# Reading a nanobody interface on a Rieske-type ferredoxin

The most distinctive residue at this site is a histidine, exposed in a loop and flanked by an alanine and a glutamine. The target is a probable ferredoxin from Blastopirellula, and its paired cysteine-histidine motifs are the signature of Rieske-type proteins, which use them to hold an iron-sulfur cluster. The binder is a nanobody, a single antibody domain that makes contact mainly through three loops, CDR1, CDR2 and CDR3.

Target sequence: MPNWVRVAAISEVPADGGLERVVAGRIIGLFCVDDRYFAIDGICAHQGGPVGKGGICGAIVTCPWHGWQYDVTSGKHELSEIRQQTFPVERRGDDLFVDMEERS

Starting nanobody sequence: QVQLQESGGGLVQPGGSLRLSCAASGSIFRINTSGWYRQTPGNQRELVATIYYGGFTEYADSLKGRFTISRENAENTVYLQMNSLKPEDTAIYYCKYRIVTEDLEYYEYWGQGTQVTVSS

This is the structural model for those sequences.
């Protein structure tokens, strides 16, 4: 069953980086790519860095600690089989909702 | 506000085994990393093993195959299984946690240390 939670106003999401939010006991990173919104686990799978604070170029976020790069649309690390968990995102008016039920 | 309780050290014969444990308590939102370091009287604290948020582990090269780190998330406890112990493994073993708070700040905590002595 879906667990949709309001996480941010659309205006809060930076164009060139991410927005960190604590949602349902988890840290998530929110990103905007071509006017679409994506959510991934905010803690880097490598060594726990804050991937949600990373810079984004296209769909690729770079974790600020060790430079691991992830595609925010899939959570996939660019150079391995490691993935950040992803969460579905819906725009509802001026707000973003994230489904905190595990899907990927 | 986070307290660490180490246990499991002691005196052991060469070739023997010990299991260290370190339980974290207090105000803990999310454990980012946990692990073990050791220090000899020469005052050099060195990495033994670390387990990261996603389960990735890292070991000092010299301990390859003899030591195993594991954790129990429900109890906020990290373990170090030490096998095939040698006199060179004699040291004070410290657990270390890195915690991320609900304010998205990172803090590191060290245990008080537990003595491991491998008789020569």
């Amino acid at each position: 069953m879906p667990n949709w939670v309001r996480v941010a106003a659309i205006s809060e999401v930076p164009a060139d980086g991410g927005l960190e939010r604590v949602v349902a006991g988890r840290i998530i990173g929110l990103f905007c790519v071509d006017d679409r919104y994506f959510a991934i686990d905010g803690i880097c799978a490598h060594q726990g860095g804050p991937v949600g604070k990373g810079g984004i170029c296209g769909a690729i976020v770079t974790c600020p600690w060790h430079g691991w790069q992830y595609d925010v649309t899939s959570g996939k690390h660019e150079l391995s089989e490691i993935r950040q968990q992803t969460f579905p995102v819906e725009r509802r008016g001026d707000d973003l909702f994230v489904d905190m039920e595990e899907r990927s | 506000q986070v307290q660490l309780q180490e246990s499991g050290g002691g005196l052991v014969q060469p070739g023997g085994s010990l299991r260290l444990s370190c339980a974290a308590s207090g105000s803990i939102f999310r454990i980012n990393t946990s692990g073990w370091y050791r220090q000899t009287p020469g005052n050099q604290r060195e990495l033994v093993a670390t387990i990261y948020y996603g389960g990735f582990t890292e070991y000092a090269d010299s301990l390859k195959g003899r030591f195993t780190i594991s954790r129990e998330n429900a109890e906020n406890t990290v373990y170090l299984q030490m096998n095939s112990l040698k006199p060179e493994d004699t040291a004070i073993y410290y657990c270390k946690y890195r915690i991320v708070t609900e304010d998205l700040e990172y803090y590191e905590y060290w245990g008080q240390g537990t003595q491991v002595t491998v008789s020569s």

Both chains are numbered sequentially from their first residue, so the nanobody numbers do not follow an antibody scheme. All structures and outcomes were calculated from modelled interfaces; nothing was measured at the bench.

The histidine is target His46. Around it lay target Ala45, Gln47 and Gly48, with target Trp65 close by. A greasier patch, target Val22, Ile27 and Ile43, sat beside the charged target residues Arg26 and Asp41. In the starting model, CDR1 and CDR3 covered much of the greasy patch, while CDR2 reached toward Asp41 and the histidine loop. Each mutant below was built on the current lead, which at first was the starting nanobody.

## 1. Phe56Tyr

This substitution in CDR2 added a hydroxyl group to an aromatic ring. Predicted binding was much weaker, and the starting nanobody remained the current lead. Phe56 had made only marginal contact with target Ala45 and His46. With tyrosine there, the model no longer gave a reliable placement for the side chain. The two residues differ only by the hydroxyl, so the added polarity was probably unwelcome at this spot, although the sparse starting contacts do not account for so large an effect.

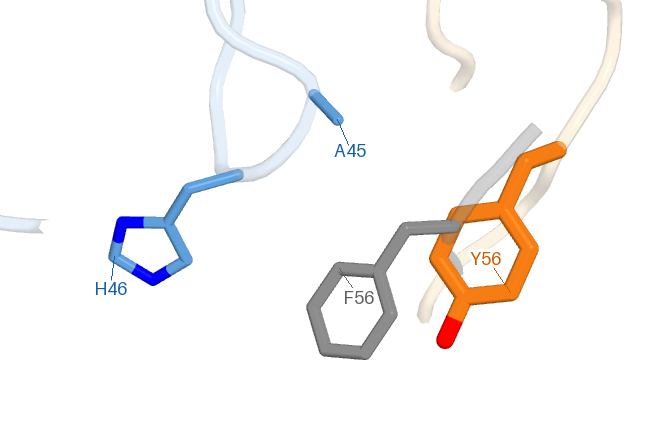
Close-up of Phe56Tyr near target Ala45 and His46, with the old side chain in gray, the new one in orange and the target's residues in blue. These views use one predicted model apiece and draw its polar contacts as dashes; a bond that most other predictions lack is treated as absent in the text.

## 2. Phe29Val + Tyr53Phe

One substitution shortened a CDR1 side chain, and the other removed a hydroxyl from CDR2. Together they made predicted binding weaker, so neither was kept. Phe29 had packed against target Val22, Gly25 and Ile27, while Tyr53 had hydrogen-bonded to target Asp41 and rested on Asp41 and Ile43. Neither replacement was placed with confidence. Valine offers less surface than phenylalanine, and phenylalanine cannot hydrogen-bond through its side chain as tyrosine can; either loss might have mattered, and this mutant could not separate them.

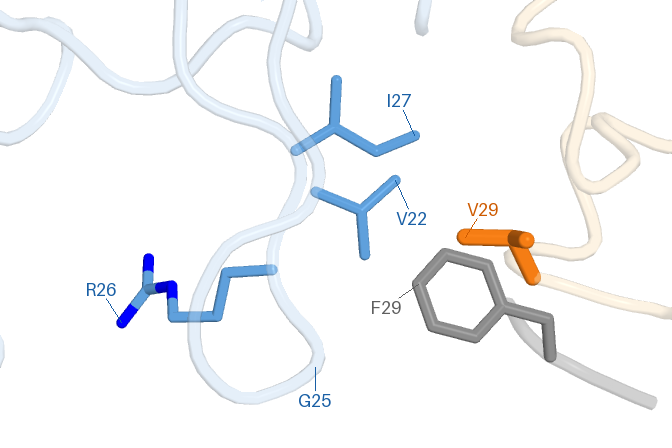
Close-up of Phe29Val near target Val22, Gly25, Arg26 and Ile27.

## 3. Tyr52Phe + Leu104Ile

Here a CDR2 tyrosine lost its hydroxyl, and a CDR3 leucine was exchanged for its isomer, isoleucine. Predicted binding was much stronger, and both substitutions were carried into the current lead. The listed contacts hardly moved: residue 52 packed on target Gln47 before and after, and residue 104 stayed against target Glu20, Val22 and Ile27. The gain may have come from a better fit of the branched isoleucine, from the loss of a polar group at 52, or from both. The contacts alone do not explain it.

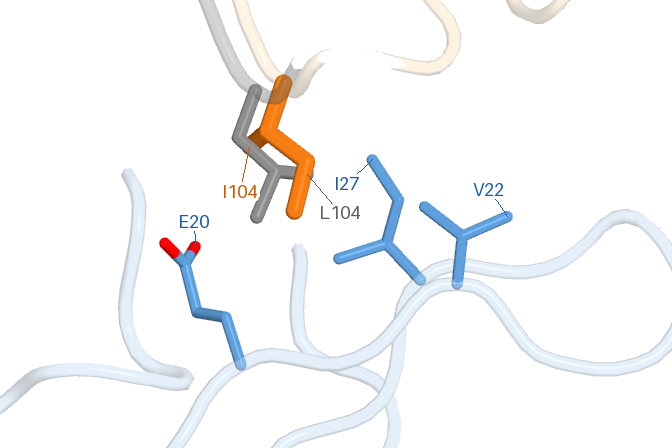
Close-up of Leu104Ile near target Glu20, Val22 and Ile27.

## 4. Tyr53Asn + Ile104Arg

The CDR2 tyrosine became a small amide, and the new CDR3 isoleucine became a long, charged arginine. This mutant had much weaker predicted binding and was dropped. Tyr53 had been bonded to target Asp41 and packed on Asp41 and Ile43; Ile104 had covered target Glu20, Val22 and Ile27. Both new side chains were left without a dependable position. A likely contributor was the charge arginine brought to a largely greasy surface, even with Glu20 nearby, but the asparagine changed at the same time and may share the blame.

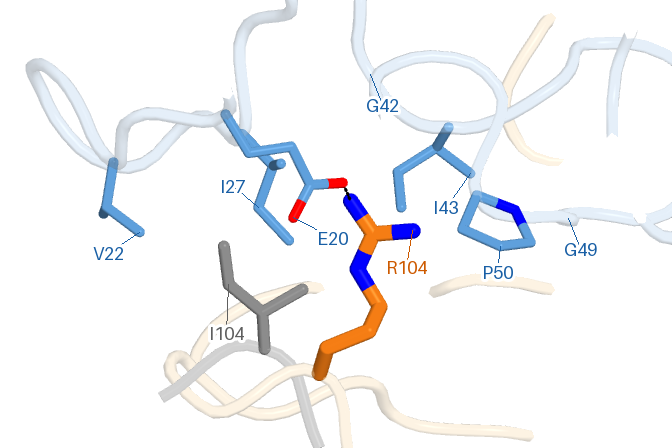
Close-up of Ile104Arg near target Glu20, Val22, Ile27, Gly42, Ile43, Gly49 and Pro50.

## 5. Phe52Ile

This single substitution replaced an aromatic ring in CDR2 with a branched aliphatic chain. Predicted binding was weaker, and Phe52 stayed. On paper the new residue did more: phenylalanine had packed on target Gln47 alone, whereas isoleucine touched target Ala45, His46 and Gln47. Binder Glu58 also gained a hydrogen bond to Gln47. Against that, binder Tyr53 lost its packing on target Asp41. The disturbance to Tyr53 may have outweighed the gains, and the result shows that a longer contact list need not mean a better interface.

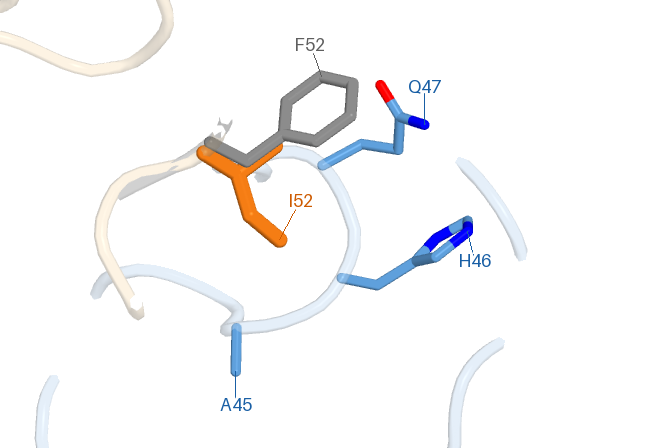
Close-up of Phe52Ile near target Ala45, His46 and Gln47.

## 6. Arg98Tyr + Ile104Val

Both substitutions fell in CDR3, one trading a charged chain for an aromatic one and the other trimming a single methylene group. Predicted binding was much weaker, so the current lead was unchanged. Arg98 had used its side chain to hydrogen-bond to the backbone of target Gln47 while packing on target Trp65, and Ile104 had filled in against target Glu20, Val22 and Ile27. Neither new side chain was modelled with confidence. Valine is smaller than isoleucine and would be expected to cover less of the greasy patch, but the change at 98 was just as much a suspect.

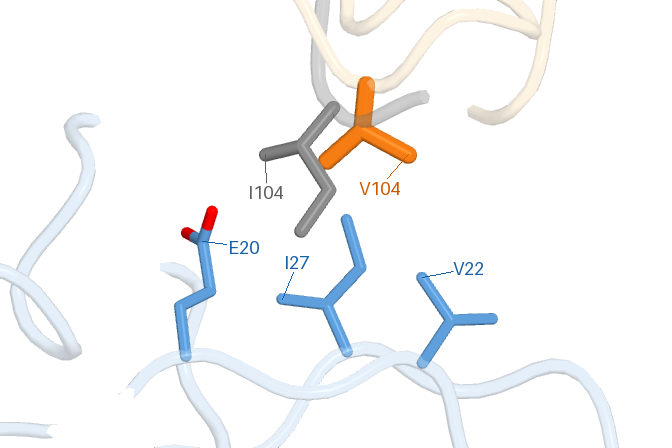
Close-up of Ile104Val near target Glu20, Val22 and Ile27.

## 7. Tyr53Lys + Phe56Asp

Two CDR2 aromatics were exchanged for charged residues, one positive and one negative. The outcome was much weaker predicted binding, and both were discarded. In the current lead, Tyr53 bonded to and packed on target Asp41 and also touched Ile43, while Phe56 packed on target His46. The model could not place either replacement reliably. Lysine might have been expected to suit Asp41, yet any such attraction did not rescue the pair. Losing two aromatic surfaces at once is a plausible reason, with no way to divide the cost between them.

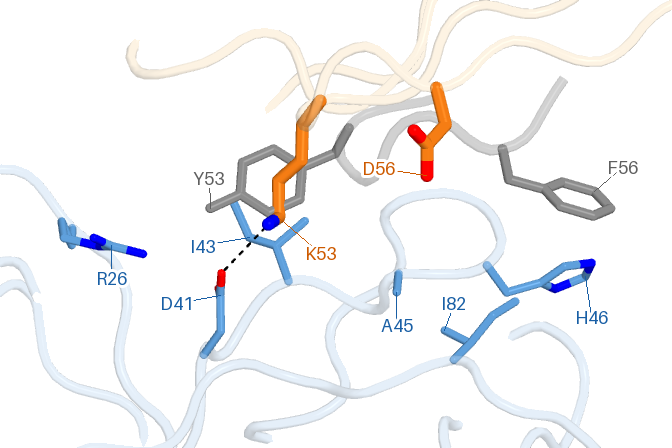
Close-up of Tyr53Lys and Phe56Asp near target Arg26, Asp41, Ile43, Ala45, His46 and Ile82.

## 8. Arg98Phe + Tyr106Phe

In this CDR3 mutant, an arginine became phenylalanine and a tyrosine lost its hydroxyl. Predicted binding fell to much weaker than that of the current lead, which stayed in place. Arg98 had bonded to the backbone of target Gln47 and lain on Trp65; Tyr106 had packed on Trp65 too. After the change, neither side chain had a trustworthy pose. Phenylalanine cannot supply the hydrogen bond that Arg98 made, which may be part of the answer, though the effect of Tyr106Phe was not isolated.

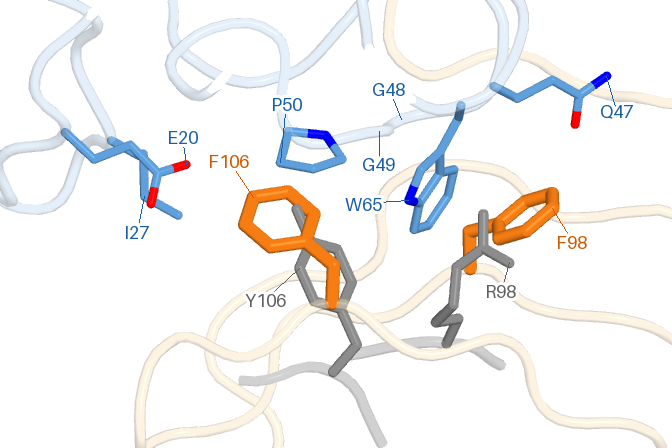
Close-up of Tyr106Phe and Arg98Phe near target Glu20, Ile27, Gln47, Gly48, Gly49, Pro50 and Trp65.

## 9. Phe29Asp + Tyr53Arg

This time CDR1 received an acid in place of phenylalanine, and CDR2 an arginine in place of tyrosine. Predicted binding was much weaker, and the lead kept both of its aromatics. Phe29 had sat on target Val22, Gly25 and Ile27, and Tyr53 on Asp41 and Ile43, with its hydrogen bond to Asp41. The poses of both new residues were uncertain. Aspartate is small and charged, a poor substitute for a ring on a greasy surface, but the arginine arrived with it and the two effects cannot be told apart.

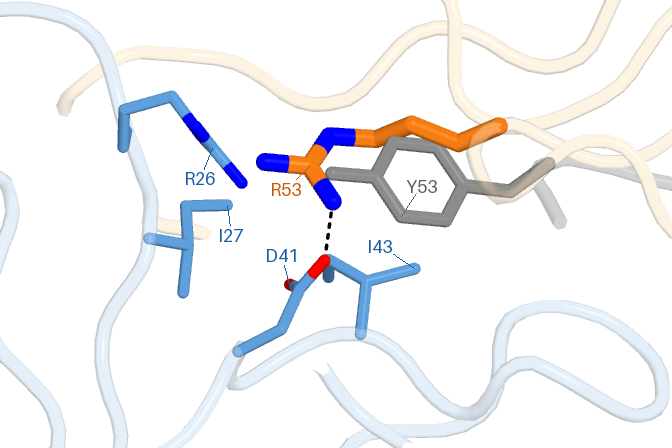
Close-up of Tyr53Arg near target Arg26, Ile27, Asp41 and Ile43.

## 10. Glu102Ile + Ile104Val

Two nearby CDR3 positions changed: an acid became greasy, and an isoleucine became slightly smaller. The mutant was predicted to bind much more weakly and was not adopted. Glu102 had made only slight contact with target Val22, whereas Ile104 had packed on target Glu20, Val22 and Ile27. Neither replacement settled into a confident position. The smaller valine may have left the patch less well covered, but this mutant by itself did not show which substitution did the harm.

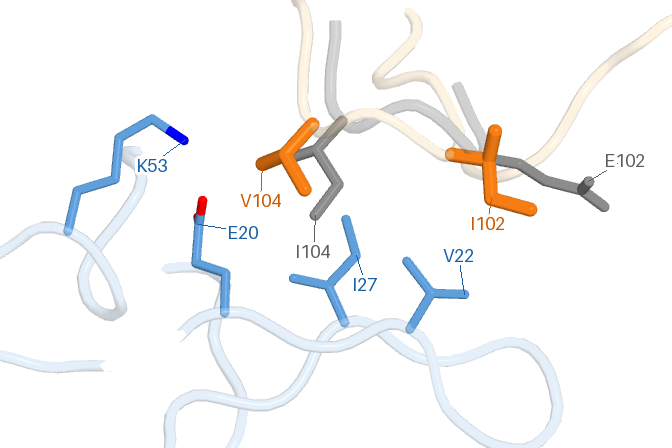
Close-up of Ile104Val and Glu102Ile near target Glu20, Val22, Ile27 and Lys53.

## 11. Phe29Arg

A single CDR1 substitution put a long, positively charged chain where an aromatic ring had been. Predicted binding was much weaker, and Phe29 was retained. The ring had packed on target Val22, Gly25 and Ile27; the arginine had no reliable placement. With nothing else altered, the loss belonged to this position. Charge is a reasonable explanation, since arginine is costly to bury against greasy residues and target Arg26, of like charge, lay close by.

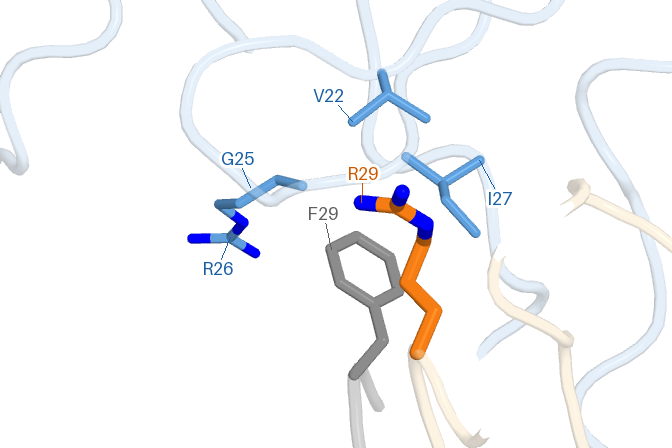
Close-up of Phe29Arg near target Val22, Gly25, Arg26 and Ile27.

## 12. Phe52Tyr + Arg98Thr

The first substitution restored the original CDR2 tyrosine, and the second cut a long CDR3 arginine down to threonine. Predicted binding was much weaker than the current lead's, so Phe52 and Arg98 both stayed. Tyr52 packed on target His46 as well as Gln47, more than Phe52 had done. Thr98, however, kept no steady contact with the target, losing both the hydrogen bond to the Gln47 backbone and the packing on Trp65, and binder Phe56 came away from His46. Threonine was probably too short to replace arginine's reach, although the tyrosine may have contributed.

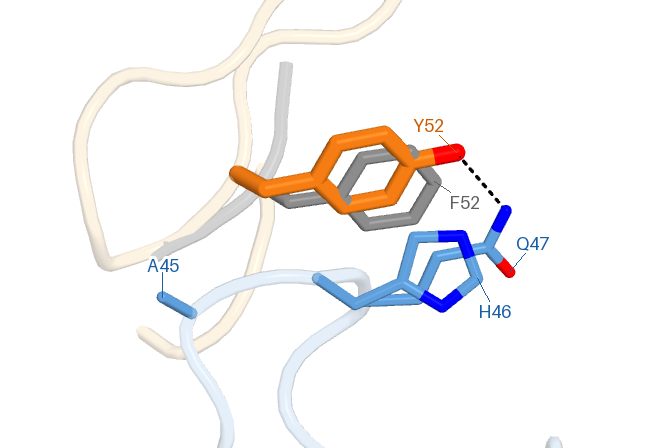
Close-up of Phe52Tyr near target Ala45, His46 and Gln47.

## 13. Glu102Ile

This substitution returned to CDR3 position 102 on its own, swapping an acid for a greasy side chain. Predicted binding was weaker, and Glu102 was kept. The glutamate had scarcely met target Val22, while the isoleucine packed on it properly, so the contacts do not explain the loss. The earlier mutant that paired this change with Ile104Val had been built on the same lead and had fared worse still, which suggests that the valine carried a cost of its own.

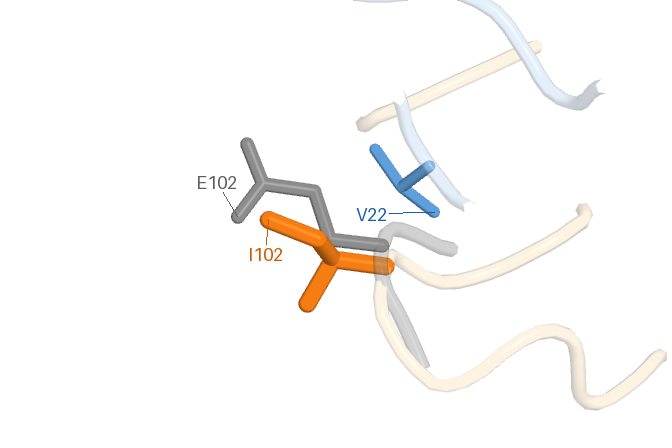
Close-up of Glu102Ile near target Val22.

## 14. Phe56Leu

In CDR2, an aromatic ring gave way to a smaller, flexible aliphatic chain. Predicted binding was much stronger, and Leu56 joined Phe52 and Ile104 in the current lead. Phe56 had packed on target His46; Leu56 kept that contact and added target Ile82. Leucine and isoleucine are both aliphatic, so the new contact was chemically well matched and probably helped.

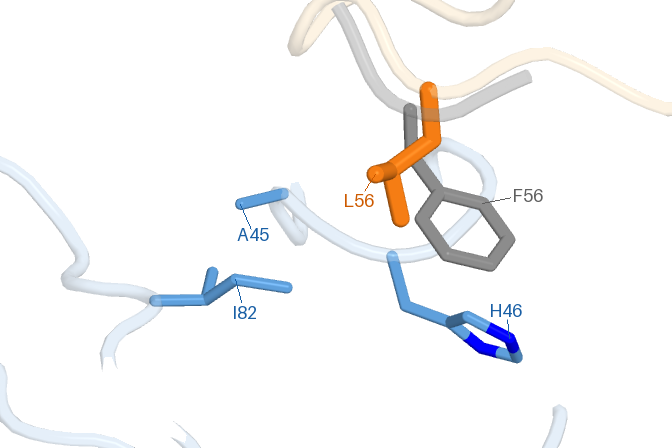
Close-up of Phe56Leu near target Ala45, His46 and Ile82.

## 15. Leu56Gln

The new leucine was next replaced by glutamine, a side chain of roughly similar size but with a polar amide. Predicted binding was much weaker, and Leu56 stayed. Leucine had packed on target His46 and Ile82, while glutamine only grazed Ala45, His46 and Ile82. Binder Tyr106 gained a hydrogen bond to the backbone of target Gly48, but that did not compensate. Polarity was the likely problem, in keeping with the poor result for tyrosine at this position.

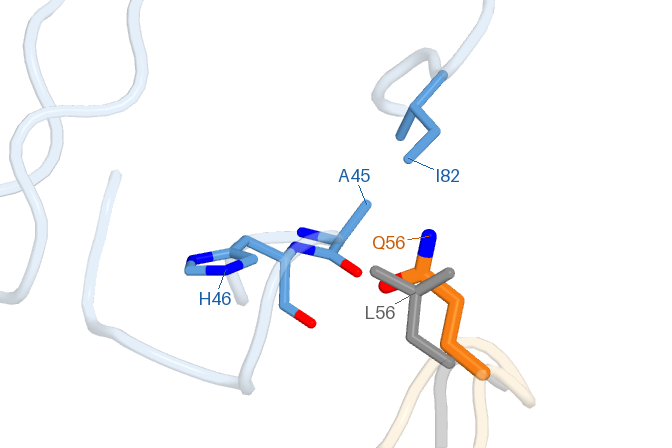
Close-up of Leu56Gln near target Ala45, His46 and Ile82.

## 16. Asn32Arg + Arg98Lys

One substitution gave CDR1 a long, charged chain, and the other exchanged arginine for lysine in CDR3. Predicted binding was stronger, and both entered the current lead. Asn32 had bonded to the backbone of target Gly48 and packed on that residue. Arg32 bonded to the backbones of both Gln47 and Gly48 and also lay against Trp65. Lys98, by contrast, had little more than a glancing touch on Gln47. Elsewhere, binder Arg30 gained packing on Ile43, Thr33 on Gln47 and Phe52 on His46, while Leu56 lost His46. It looked as though Arg32 had taken over the work of Arg98, but the two changes were never tested apart.

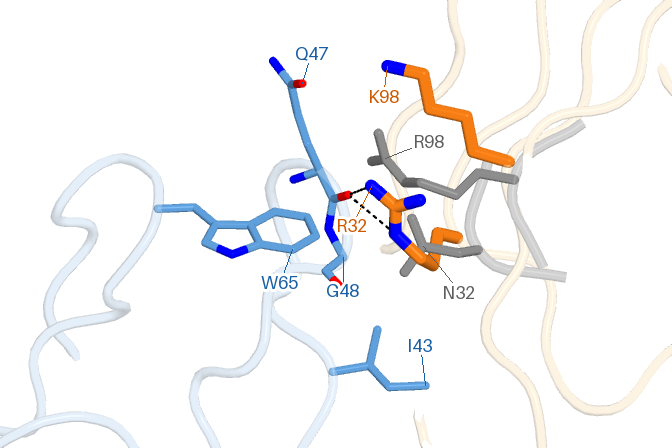
Close-up of Asn32Arg and Arg98Lys near target Ile43, Gln47, Gly48 and Trp65.

## 17. Tyr53Phe

This single CDR2 substitution removed only a hydroxyl group. Predicted binding was weaker, so Tyr53 remained. The phenylalanine still packed on target Asp41, Ile43 and Ala45, and the backbone of residue 53 still bonded to that of His46. What disappeared were the hydrogen bond to Asp41 and the packing on Cys44. Since the ring stayed largely in place, the lost hydrogen bond was the most likely reason.

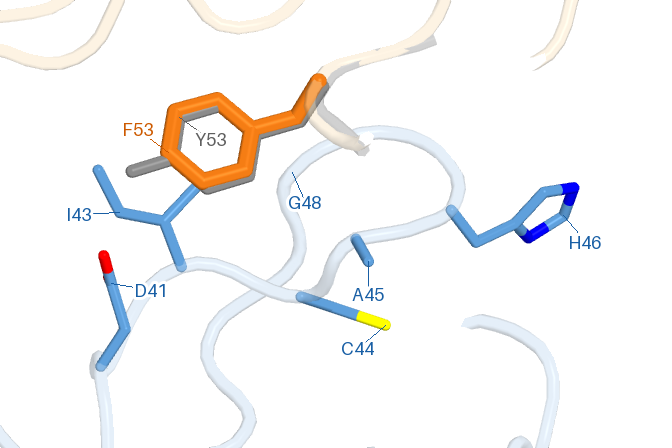
Close-up of Tyr53Phe near target Asp41, Ile43, Cys44, Ala45, His46 and Gly48.

## 18. Gly54Asp + Glu102Asp

CDR2 gained a charged side chain where there had been none, while CDR3 kept its negative charge on a shorter chain. Predicted binding was much weaker, and both substitutions were rejected. Gly54 had formed a backbone-to-backbone hydrogen bond with target Ala45, and Glu102 had barely reached Val22. Neither aspartate was confidently placed. Adding bulk and charge at the tightly engaged glycine may have been the larger disturbance, but the pair was not separated.

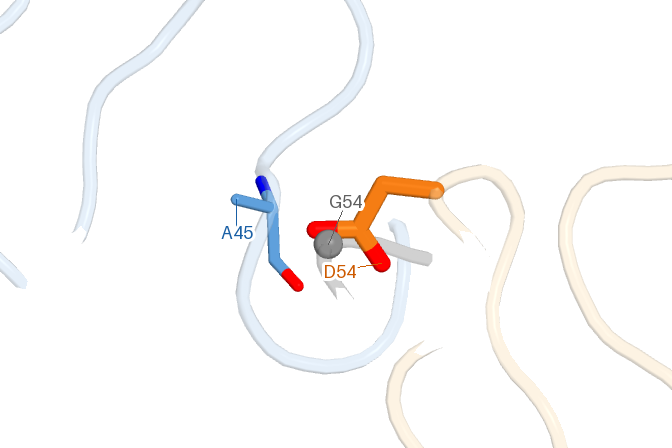
Close-up of Gly54Asp near target Ala45.

## The final design

The best design overall was the lead that came out of Asn32Arg + Arg98Lys. It differed from the starting nanobody by Asn32Arg, Tyr52Phe, Phe56Leu, Arg98Lys and Leu104Ile, and its predicted binding was much stronger than the starting design's. The model placed its interface with confidence.

Final nanobody sequence: QVQLQESGGGLVQPGGSLRLSCAASGSIFRIRTSGWYRQTPGNQRELVATIFYGGLTEYADSLKGRFTISRENAENTVYLQMNSLKPEDTAIYYCKYKIVTEDIEYYEYWGQGTQVTVSS

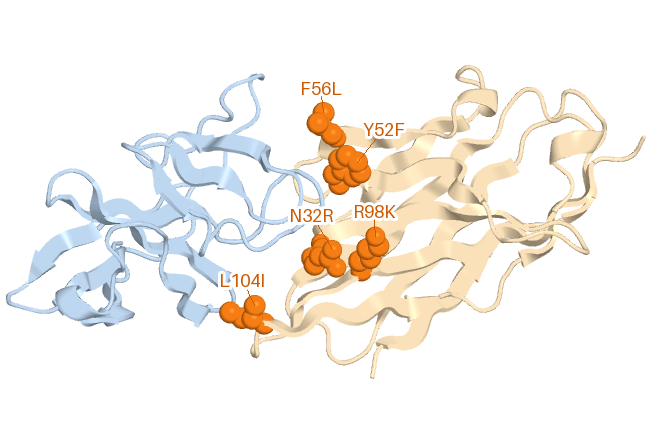
The whole final complex, with the target in pale blue, the binder in pale orange and the side chains that differ from the start as orange spheres.

## What this target wants from a binder

The predictions favored a greasy anchor on target Val22 and Ile27, supplied by Phe29 and Ile104. Arginine alone at 29 was strongly disfavored; valine and aspartate also failed there, though only in pairs. At 104, isoleucine came in alongside Tyr52Phe, so its own share of that gain is unknown. Valine and arginine fared badly there, again in company.

Beside that patch, the predictions favored a tyrosine at 53, combining a ring with a hydrogen bond to target Asp41. Removing the hydroxyl alone weakened the prediction, and no mutant carrying asparagine, lysine or arginine there did well.

Near target His46 and Ile82, position 56 favored an aliphatic side chain. Leucine outdid phenylalanine, while the polar tyrosine and glutamine were each much worse in single tests. At 52, phenylalanine was favored over isoleucine; its advantage over tyrosine was never isolated. Gly54 was best left alone, given its backbone bond to Ala45, though the evidence came from a pair.

The exposed backbone of target Gln47 and Gly48, with Trp65 beside it, appeared to suit a long side chain able to hydrogen-bond. Arg32 filled that role in the final model, with Lys98 contributing little. Tyrosine, phenylalanine and threonine at 98 all did poorly while position 32 was still asparagine, each alongside another change. Tyr106 packed on Trp65 and was altered only once, in a pair, so its importance remains open.

What the predictions most consistently disfavored was polarity or charge placed against the greasy surfaces. They also cautioned against judging by contacts alone: Phe52Ile and Glu102Ile both gained packing at the mutated position, and both were predicted to bind more weakly.